User: The target is a bacterial 2'-5' RNA ligase.

Target sequence: MRKLLNELRNDLSLICPTHIQRPEEVFFPHITLVPEQSLYGVPWGPRIACISIKLWSRYAGTLEILRLGYEVEQRLYAFSPFSLKLMESSLHLLKDERTRLYKLRLKALLPGRNV

Starting minibinder: MKPGKVVLEFSVTAKSGSRFSVIVSENEEDEDEYIVTMENKKLTLVFPIQKKYLDKMIKSGEILKIINEFEN

Co-folded model of the target and the binder:
């Protein structure tokens, strides 16, 4: 999980600032990576786990978040060395009516911990 | 991980009916590992495994389970 999150952070930082743990002060736009539960795995073999990618924007309207969301998806299709699958994506306007969230949920095929 | 010499190759049929090639290669970055690649025209899945677990991986049906999980 940690190696996947680091590689994703490095790759997606080319689009905008990308964090695994959200810092105390953030600027917009930015991306946060959220590890979720493991779906399946055996101790001696590979695992399947979920990750959420959260893209945050305060641009007035949807142009920025849709453009950046597209760029994120293109990088995920080309991502290596981990095998990823986009499960779903959704766009949200938060309660402050200023912050937009583009959320992508992924499956990842991870190596086991038997090294 | 960097795939090297292919040591085993076979096919499996997913629950969808789609045929996948399964290619096992040495890992040029770790001599104690194989790299398992499962691919068809639309999907490529890759993971490393310790050499001692390859036989167990093949016989357990885990390769097919992984393929079926990622096709849906």
């Amino acid at each position: 999980m940690r190696k996947l999150l680091n590689e994703l952070r490095n790759d997606l930082s080319l689009i905008c600032p990308t964090h695994i743990q959200r810092p105390e002060e953030v600027f917009f736009p930015h991306i946060t990576l959220v590890p979720e539960q493991s779906l399946y795995g055996v101790p001696w073999g590979p695992r399947i786990a979920c990750i959420s990618i959260k893209l945050w924007s305060r641009y007035a309207g949807t142009l920025e978040i849709l453009r950046l969301g597209y760029e994120v998806e293109q990088r995920l299709y080309a991502f290596s060395p981990f095998s990823l699958k986009l499960m779903e994506s959704s766009l949200h306007l938060l309660k402050d009516e200023r912050t937009r969230l583009y959320k992508l949920r992924l499956k990842a095929l991870l190596p086991g911990r038997n090294v | 991980m960097k795939p090297g010499k292919v040591v085993l190759e076979f096919s499996v049929t997913a629950k969808s009916g789609s045929r996948f090639s399964v290619i096992v290669s040495e890992n040029e970055e770790d001599e104690d590992e194989y790299i398992v690649t499962m691919e068809n025209k639309k999907l490529t899945l890759v993971f490393p495994i310790q050499k001692k677990y390859l036989d167990k991986m093949i016989k357990s049906g885990e390769i097919l389970k992984i393929i079926n999980e990622f096709e849906n």

All structures and binding effects here are predicted by computation, not measured.

What does F70A, in the binder's second helix, do?

Advisor: It is expected to hurt badly. F70 lies against the target's I48, K85, K107, A108 and L109, and with alanine there is no reliable bound arrangement. A methyl group is probably too small to cover this largely nonpolar patch. The starting design remains the baseline.

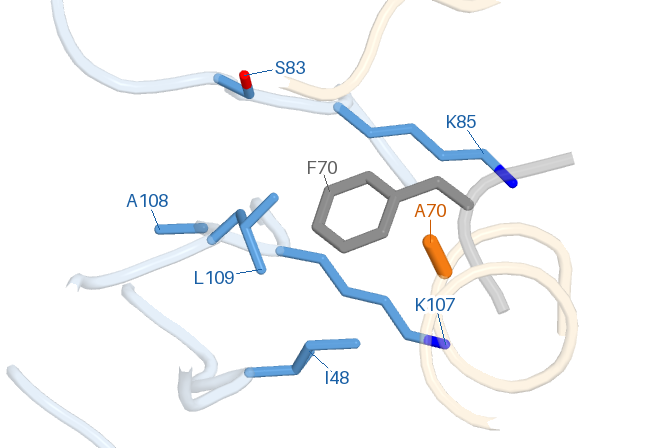
F70A, with the old side chain in gray, the new in orange, and target residues I48, S83, K85, K107, A108 and L109 in blue. Each close-up shows one of several predicted models, with close polar atoms joined by dashes; the text follows the consensus of the predictions, so the two can differ.

User: What about D32N+F70M?

Advisor: This variant is expected to help and becomes the baseline. M70 still touches the target's I48, K107 and L109 and keeps the backbone hydrogen bond to K85. Elsewhere, binder I49 meets target W44 as binder S60 slips away from it. Flexible methionine may fit the patch more easily than a ring. Loop position 32 makes no lasting contact, though the two substitutions are not separated.

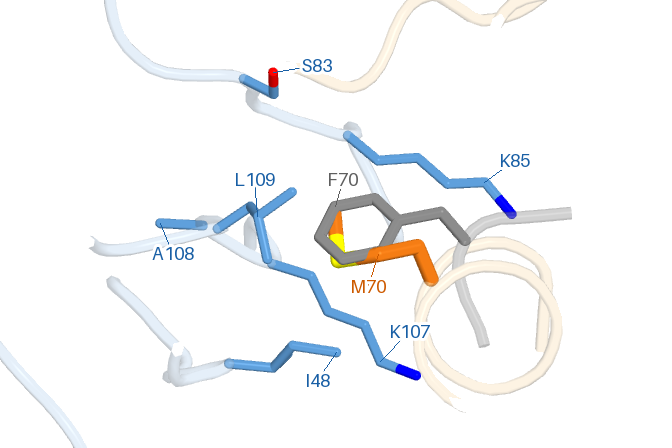
F70M among target residues including I48, K107 and L109.

User: And S60M+M70L?

Advisor: The pair is expected to hurt greatly. M60, in the first helix, reaches target W44, and L70 keeps methionine's partners, but binder E62 loses target Y40 and V42. Either added bulk at 60 or branching at 70 could unsettle the helices.

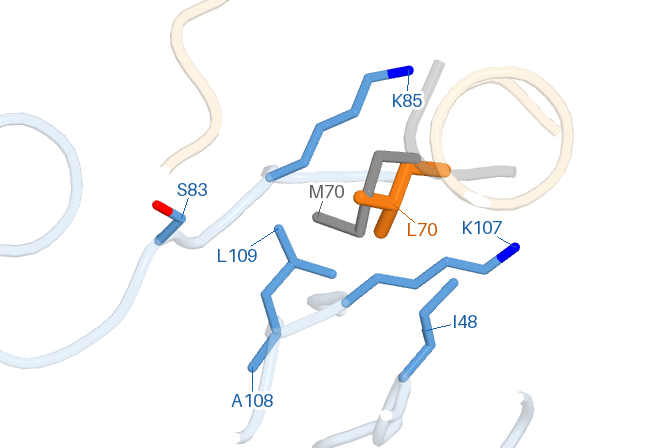
M70L beside the target's I48, K107 and L109.

User: How does Y53W+M70V fare?

Advisor: It is expected to hurt severely. In the first helix, W53 touches target W44 as tyrosine does. V70 contacts target I48 and K85 but loses K107 and L109, and binder E71 loses its backbone bond to K85. Valine seems too short to span the patch, although W53 may share the blame.

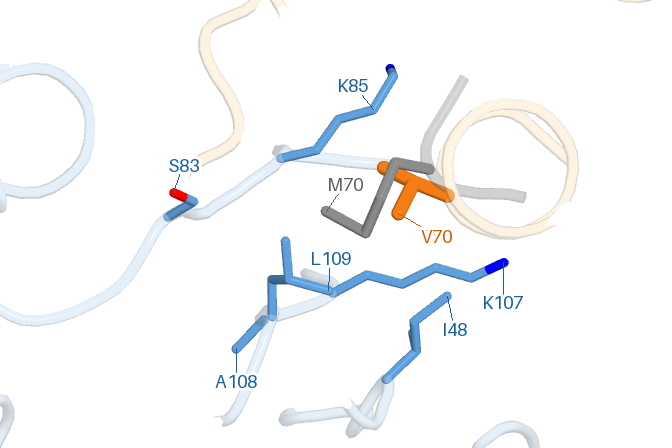
M70V with target residues I48, K85, K107 and L109.

User: What happens with K56M+M57R, both in the first helix?

Advisor: Together they are expected to hurt a great deal. Both positions stay against target W44, and R57 adds P46, yet binder E62 no longer rests on target Y40 and V42. A charge beside these nonpolar rings may be costly, but its effect cannot be told apart from that of K56M.

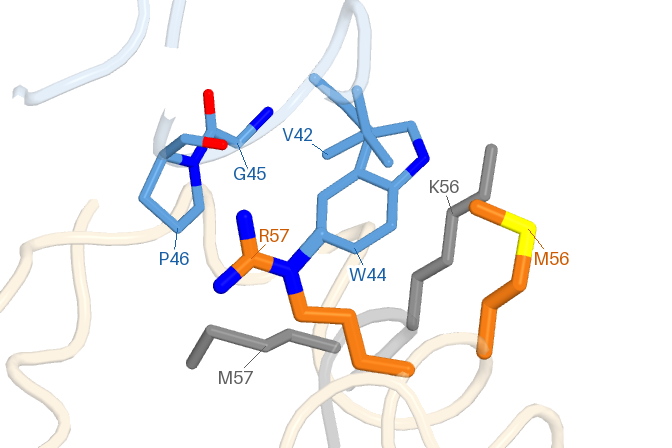
K56M+M57R near the target's V42, W44, G45 and P46.

User: What about V46L+E69D?

Advisor: Little change is expected, so the baseline stays. Position 46, on the fourth strand, bonds to target S83 through its backbone, which leucine preserves. In the second helix, D69 loses the salt bridge to target K107, and binder E62 loses its hydrogen bond to target Y40. Neither lost interaction therefore looks essential.

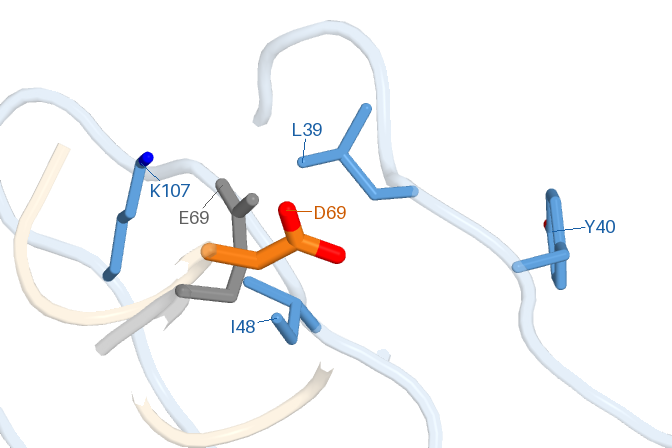
E69D alongside target residues L39, Y40, I48 and K107.

User: And M70I+E71R, at the end of the second helix?

Advisor: This is expected to hurt substantially. I70 keeps target I48 and K107 but misses L109, and R71 only grazes target M87. Both positions lose their backbone bonds to target K85. Leucine, valine and isoleucine all appear in much poorer variants, suggesting that branching suits position 70 badly, though each comes with another substitution.

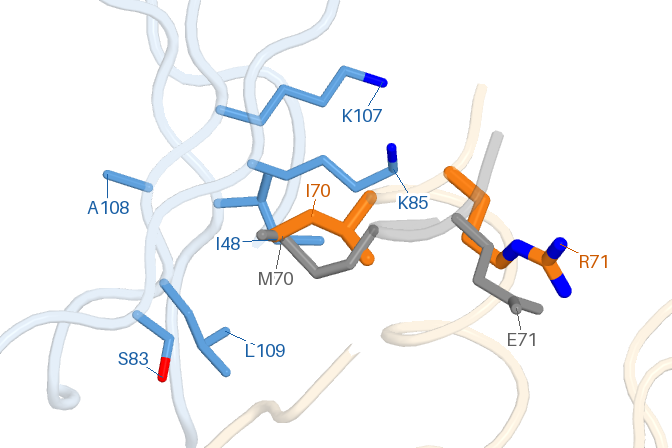
M70I+E71R with target residues including I48, K85, K107 and L109.

User: What does L45R do on the fourth strand?

Advisor: It is expected to hurt sharply. L45 only brushes target S83 and L109, yet with arginine the binder has no dependable placement. The leucine may occupy a sheltered space that cannot take a long, charged side chain.

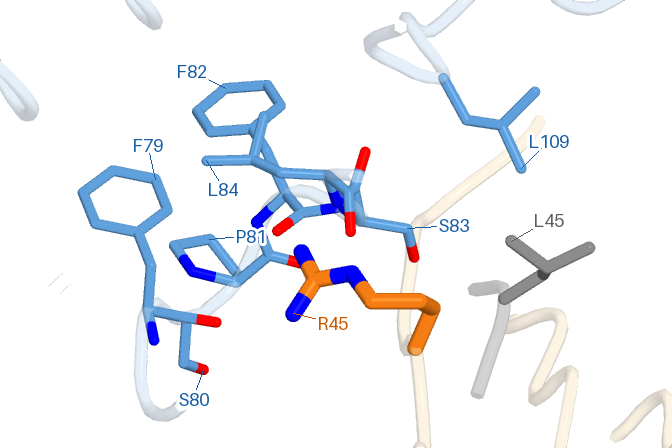
L45R overlaid on the baseline's pose, near target residues P81, F82, S83 and L109.

User: How about P48S+K56P?

Advisor: These are expected to hurt. Serine on the fourth strand largely gives up P48's contact with target P111, and P56 scarcely reaches target W44. Both remove nonpolar contact, and proline may also distort the first helix, since it cannot donate a backbone hydrogen bond.

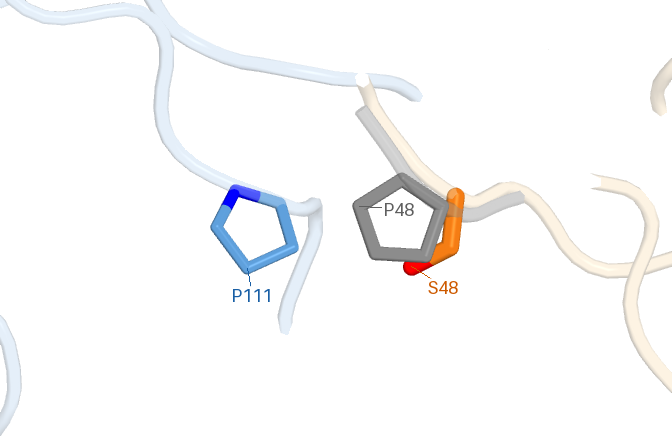
P48S next to target P111.

User: What if phenylalanine returns, in I66T+M70F?

Advisor: The combination is expected to hurt. The binder shifts: F70 spreads over more of the target, while T66, a helical turn away, leaves target L109 for Y40, R47 and I48. The fourth strand loses V46's bond to target S83, F47's contact with target L109 and P48's with target P111. The new contacts apparently do not repay displacing that strand.

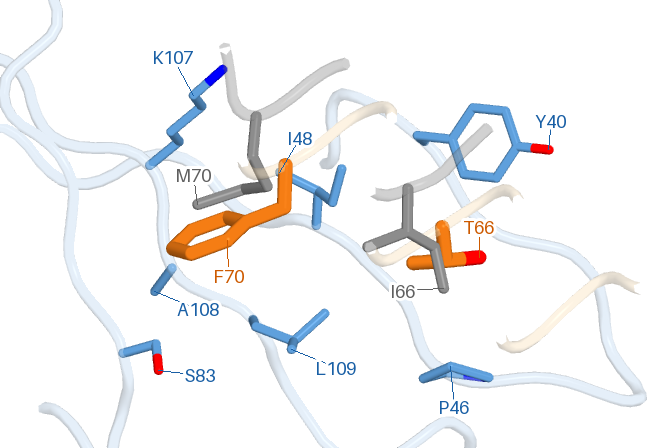
I66T+M70F among target residues including Y40, P46, I48 and L109.

User: What about E62V, in the second helix?

Advisor: This substitution is expected to help, and it joins the baseline. Valine gives up glutamate's contact and hydrogen bond with target Y40, keeps V42 and W44, and adds P46. Binder I66 also gains target Y40. A compact hydrophobic side chain probably suits this nonpolar surface better than a carboxylate, which must shed water to sit there.

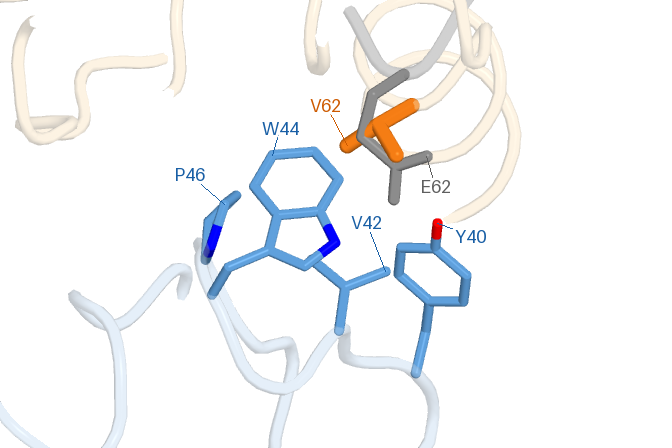
E62V with the target's Y40, V42, W44 and P46.

User: And N72Q, at the binder's C-terminus?

Advisor: No real difference is expected, and N72 stays. Q72 keeps the backbone bond to target K107 and adds one to K85. A hydrogen bond at a mobile chain end may be worth little in competition with water.

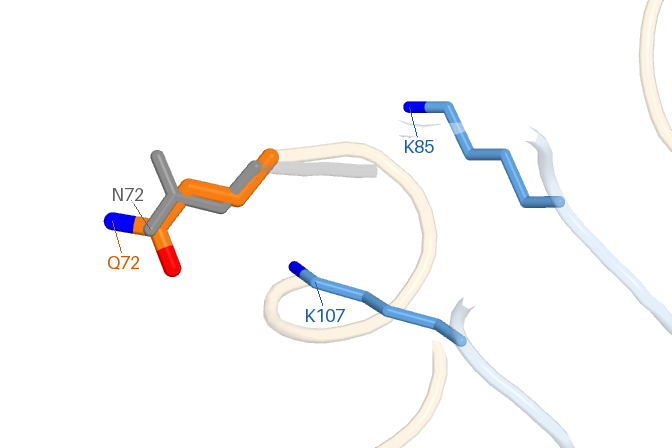
N72Q beside target K85 and K107.

User: What does I49V+Y53W do?

Advisor: It is expected to hurt. Shortening I49, on the fourth strand, removes its contact with target W44, while position 53 touches W44 with either ring. The lost contact is a plausible cause, but both variants carrying Y53W fare poorly, so tryptophan may contribute.

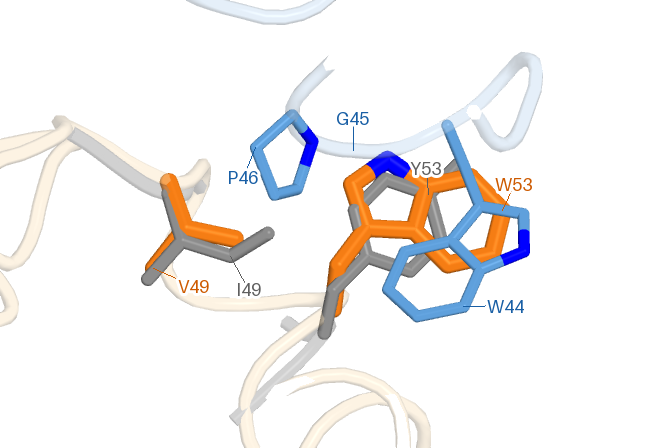
I49V+Y53W near target residues W44, G45 and P46.

User: How does T44S+E69I compare?

Advisor: It is expected to help, and both substitutions enter the baseline. I69 sacrifices the salt bridge to target K107 but keeps the backbone bond, stays on I48 and trades L39 for Y40. Position 44, on the fourth strand, only skims target S83 before and after. Hydrophobic contact at 69 is the likelier explanation, though no variant isolates it.

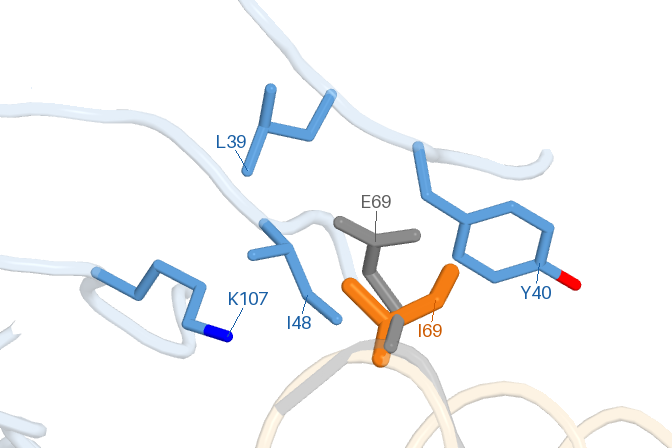
E69I with the target's L39, Y40, I48 and K107.

User: What about L8E+Q50K?

Advisor: The expected effect is neutral, so neither is kept. Position 8, on the first strand, has no lasting target contact either way. On the fourth, Q50 rests against target V115, whereas lysine only brushes N114 and V115, suggesting that this contact matters little.

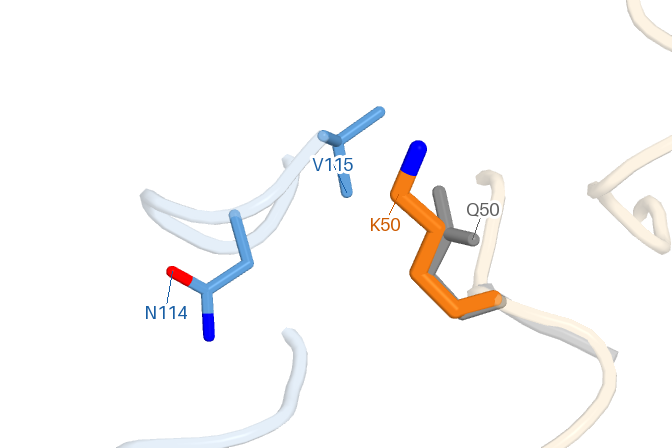
Q50K beside target N114 and V115.

User: And K56M+I66R?

Advisor: This pair is expected to hurt heavily. In the baseline, I66 nestles among target Y40, P46, I48 and L109, and K56 lies along target W44; the variant finds no convincing way to dock. Burying a charge at 66 is a likely cause, although K56M also occurs in another much poorer variant.

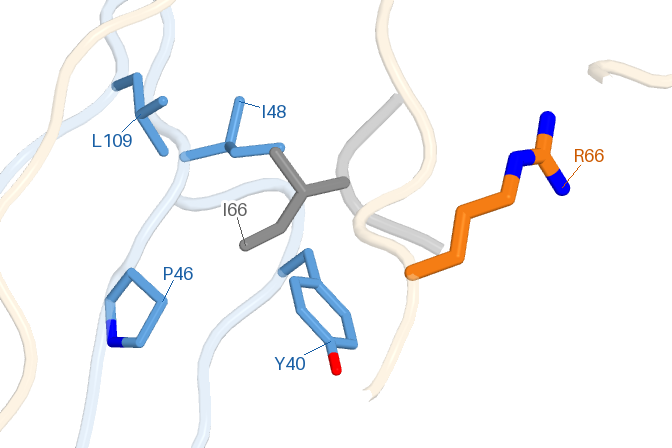
I66R superimposed on the baseline's pose, with target Y40, P46, I48 and L109.

User: What does N40D do, in a binder loop?

Advisor: It is expected to hurt. Neither residue contacts the target consistently, yet binder I66 loses target Y40 and binder M70 loses target L109. The effect seems indirect, and the contacts do not show how it arises.

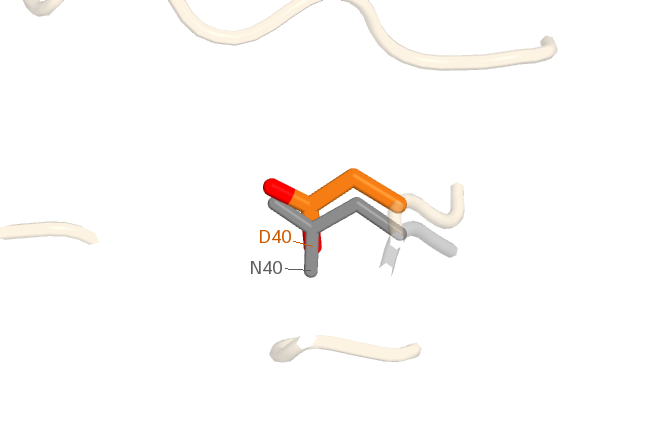
N40D, with no target residue near enough to draw.

User: How about M1S+E71A?

Advisor: It is expected to make little difference, leaving the baseline in place. The binder's N-terminal residue loses a faint contact with target P81, and positions 70 and 71 lose their backbone bonds to target K85. Those bonds appear dispensable here.

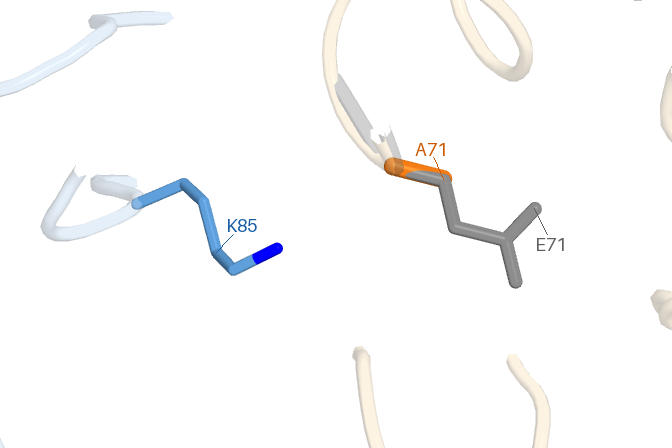
E71A next to target K85.

User: Which design is best overall, and what does this target want from a binder?

Advisor: The best carries D32N+T44S+E62V+E69I+F70M, which together are expected to help greatly relative to the start.

Its sequence: MKPGKVVLEFSVTAKSGSRFSVIVSENEEDENEYIVTMENKKLSLVFPIQKKYLDKMIKSGVILKIINIMEN

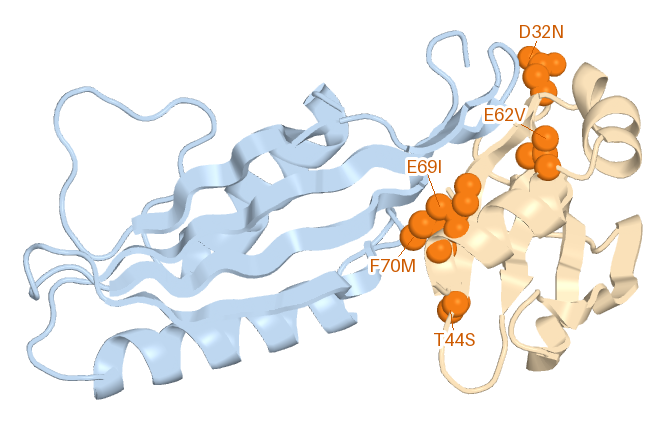
The whole final complex, with the target in pale blue, the binder in pale orange and side chains that differ from the start as orange spheres.

The predictions favor a hydrophobic face on the binder's second helix: compact valine at 62 against target W44, isoleucine at 66 and 69 over target Y40 and I48, and long, unbranched methionine at 70 across target I48, K107 and L109. They also favor keeping binder I49, Y53, K56 and M57 around target W44. The fourth strand does best left in place, with V46's backbone bonded to target S83, F47's ring on target P46 and L109, and P48 on target P111.

They disfavor small or branched residues at 70, arginine at 45, 57 or 66, proline in the first helix and aspartate at 40, although only F70A, L45R and N40D show their cost in isolation. The salt bridge to target K107 and the hydrogen bonds to target Y40 and K85 appear expendable, so predicted binding seems to depend more on well-fitted nonpolar side chains.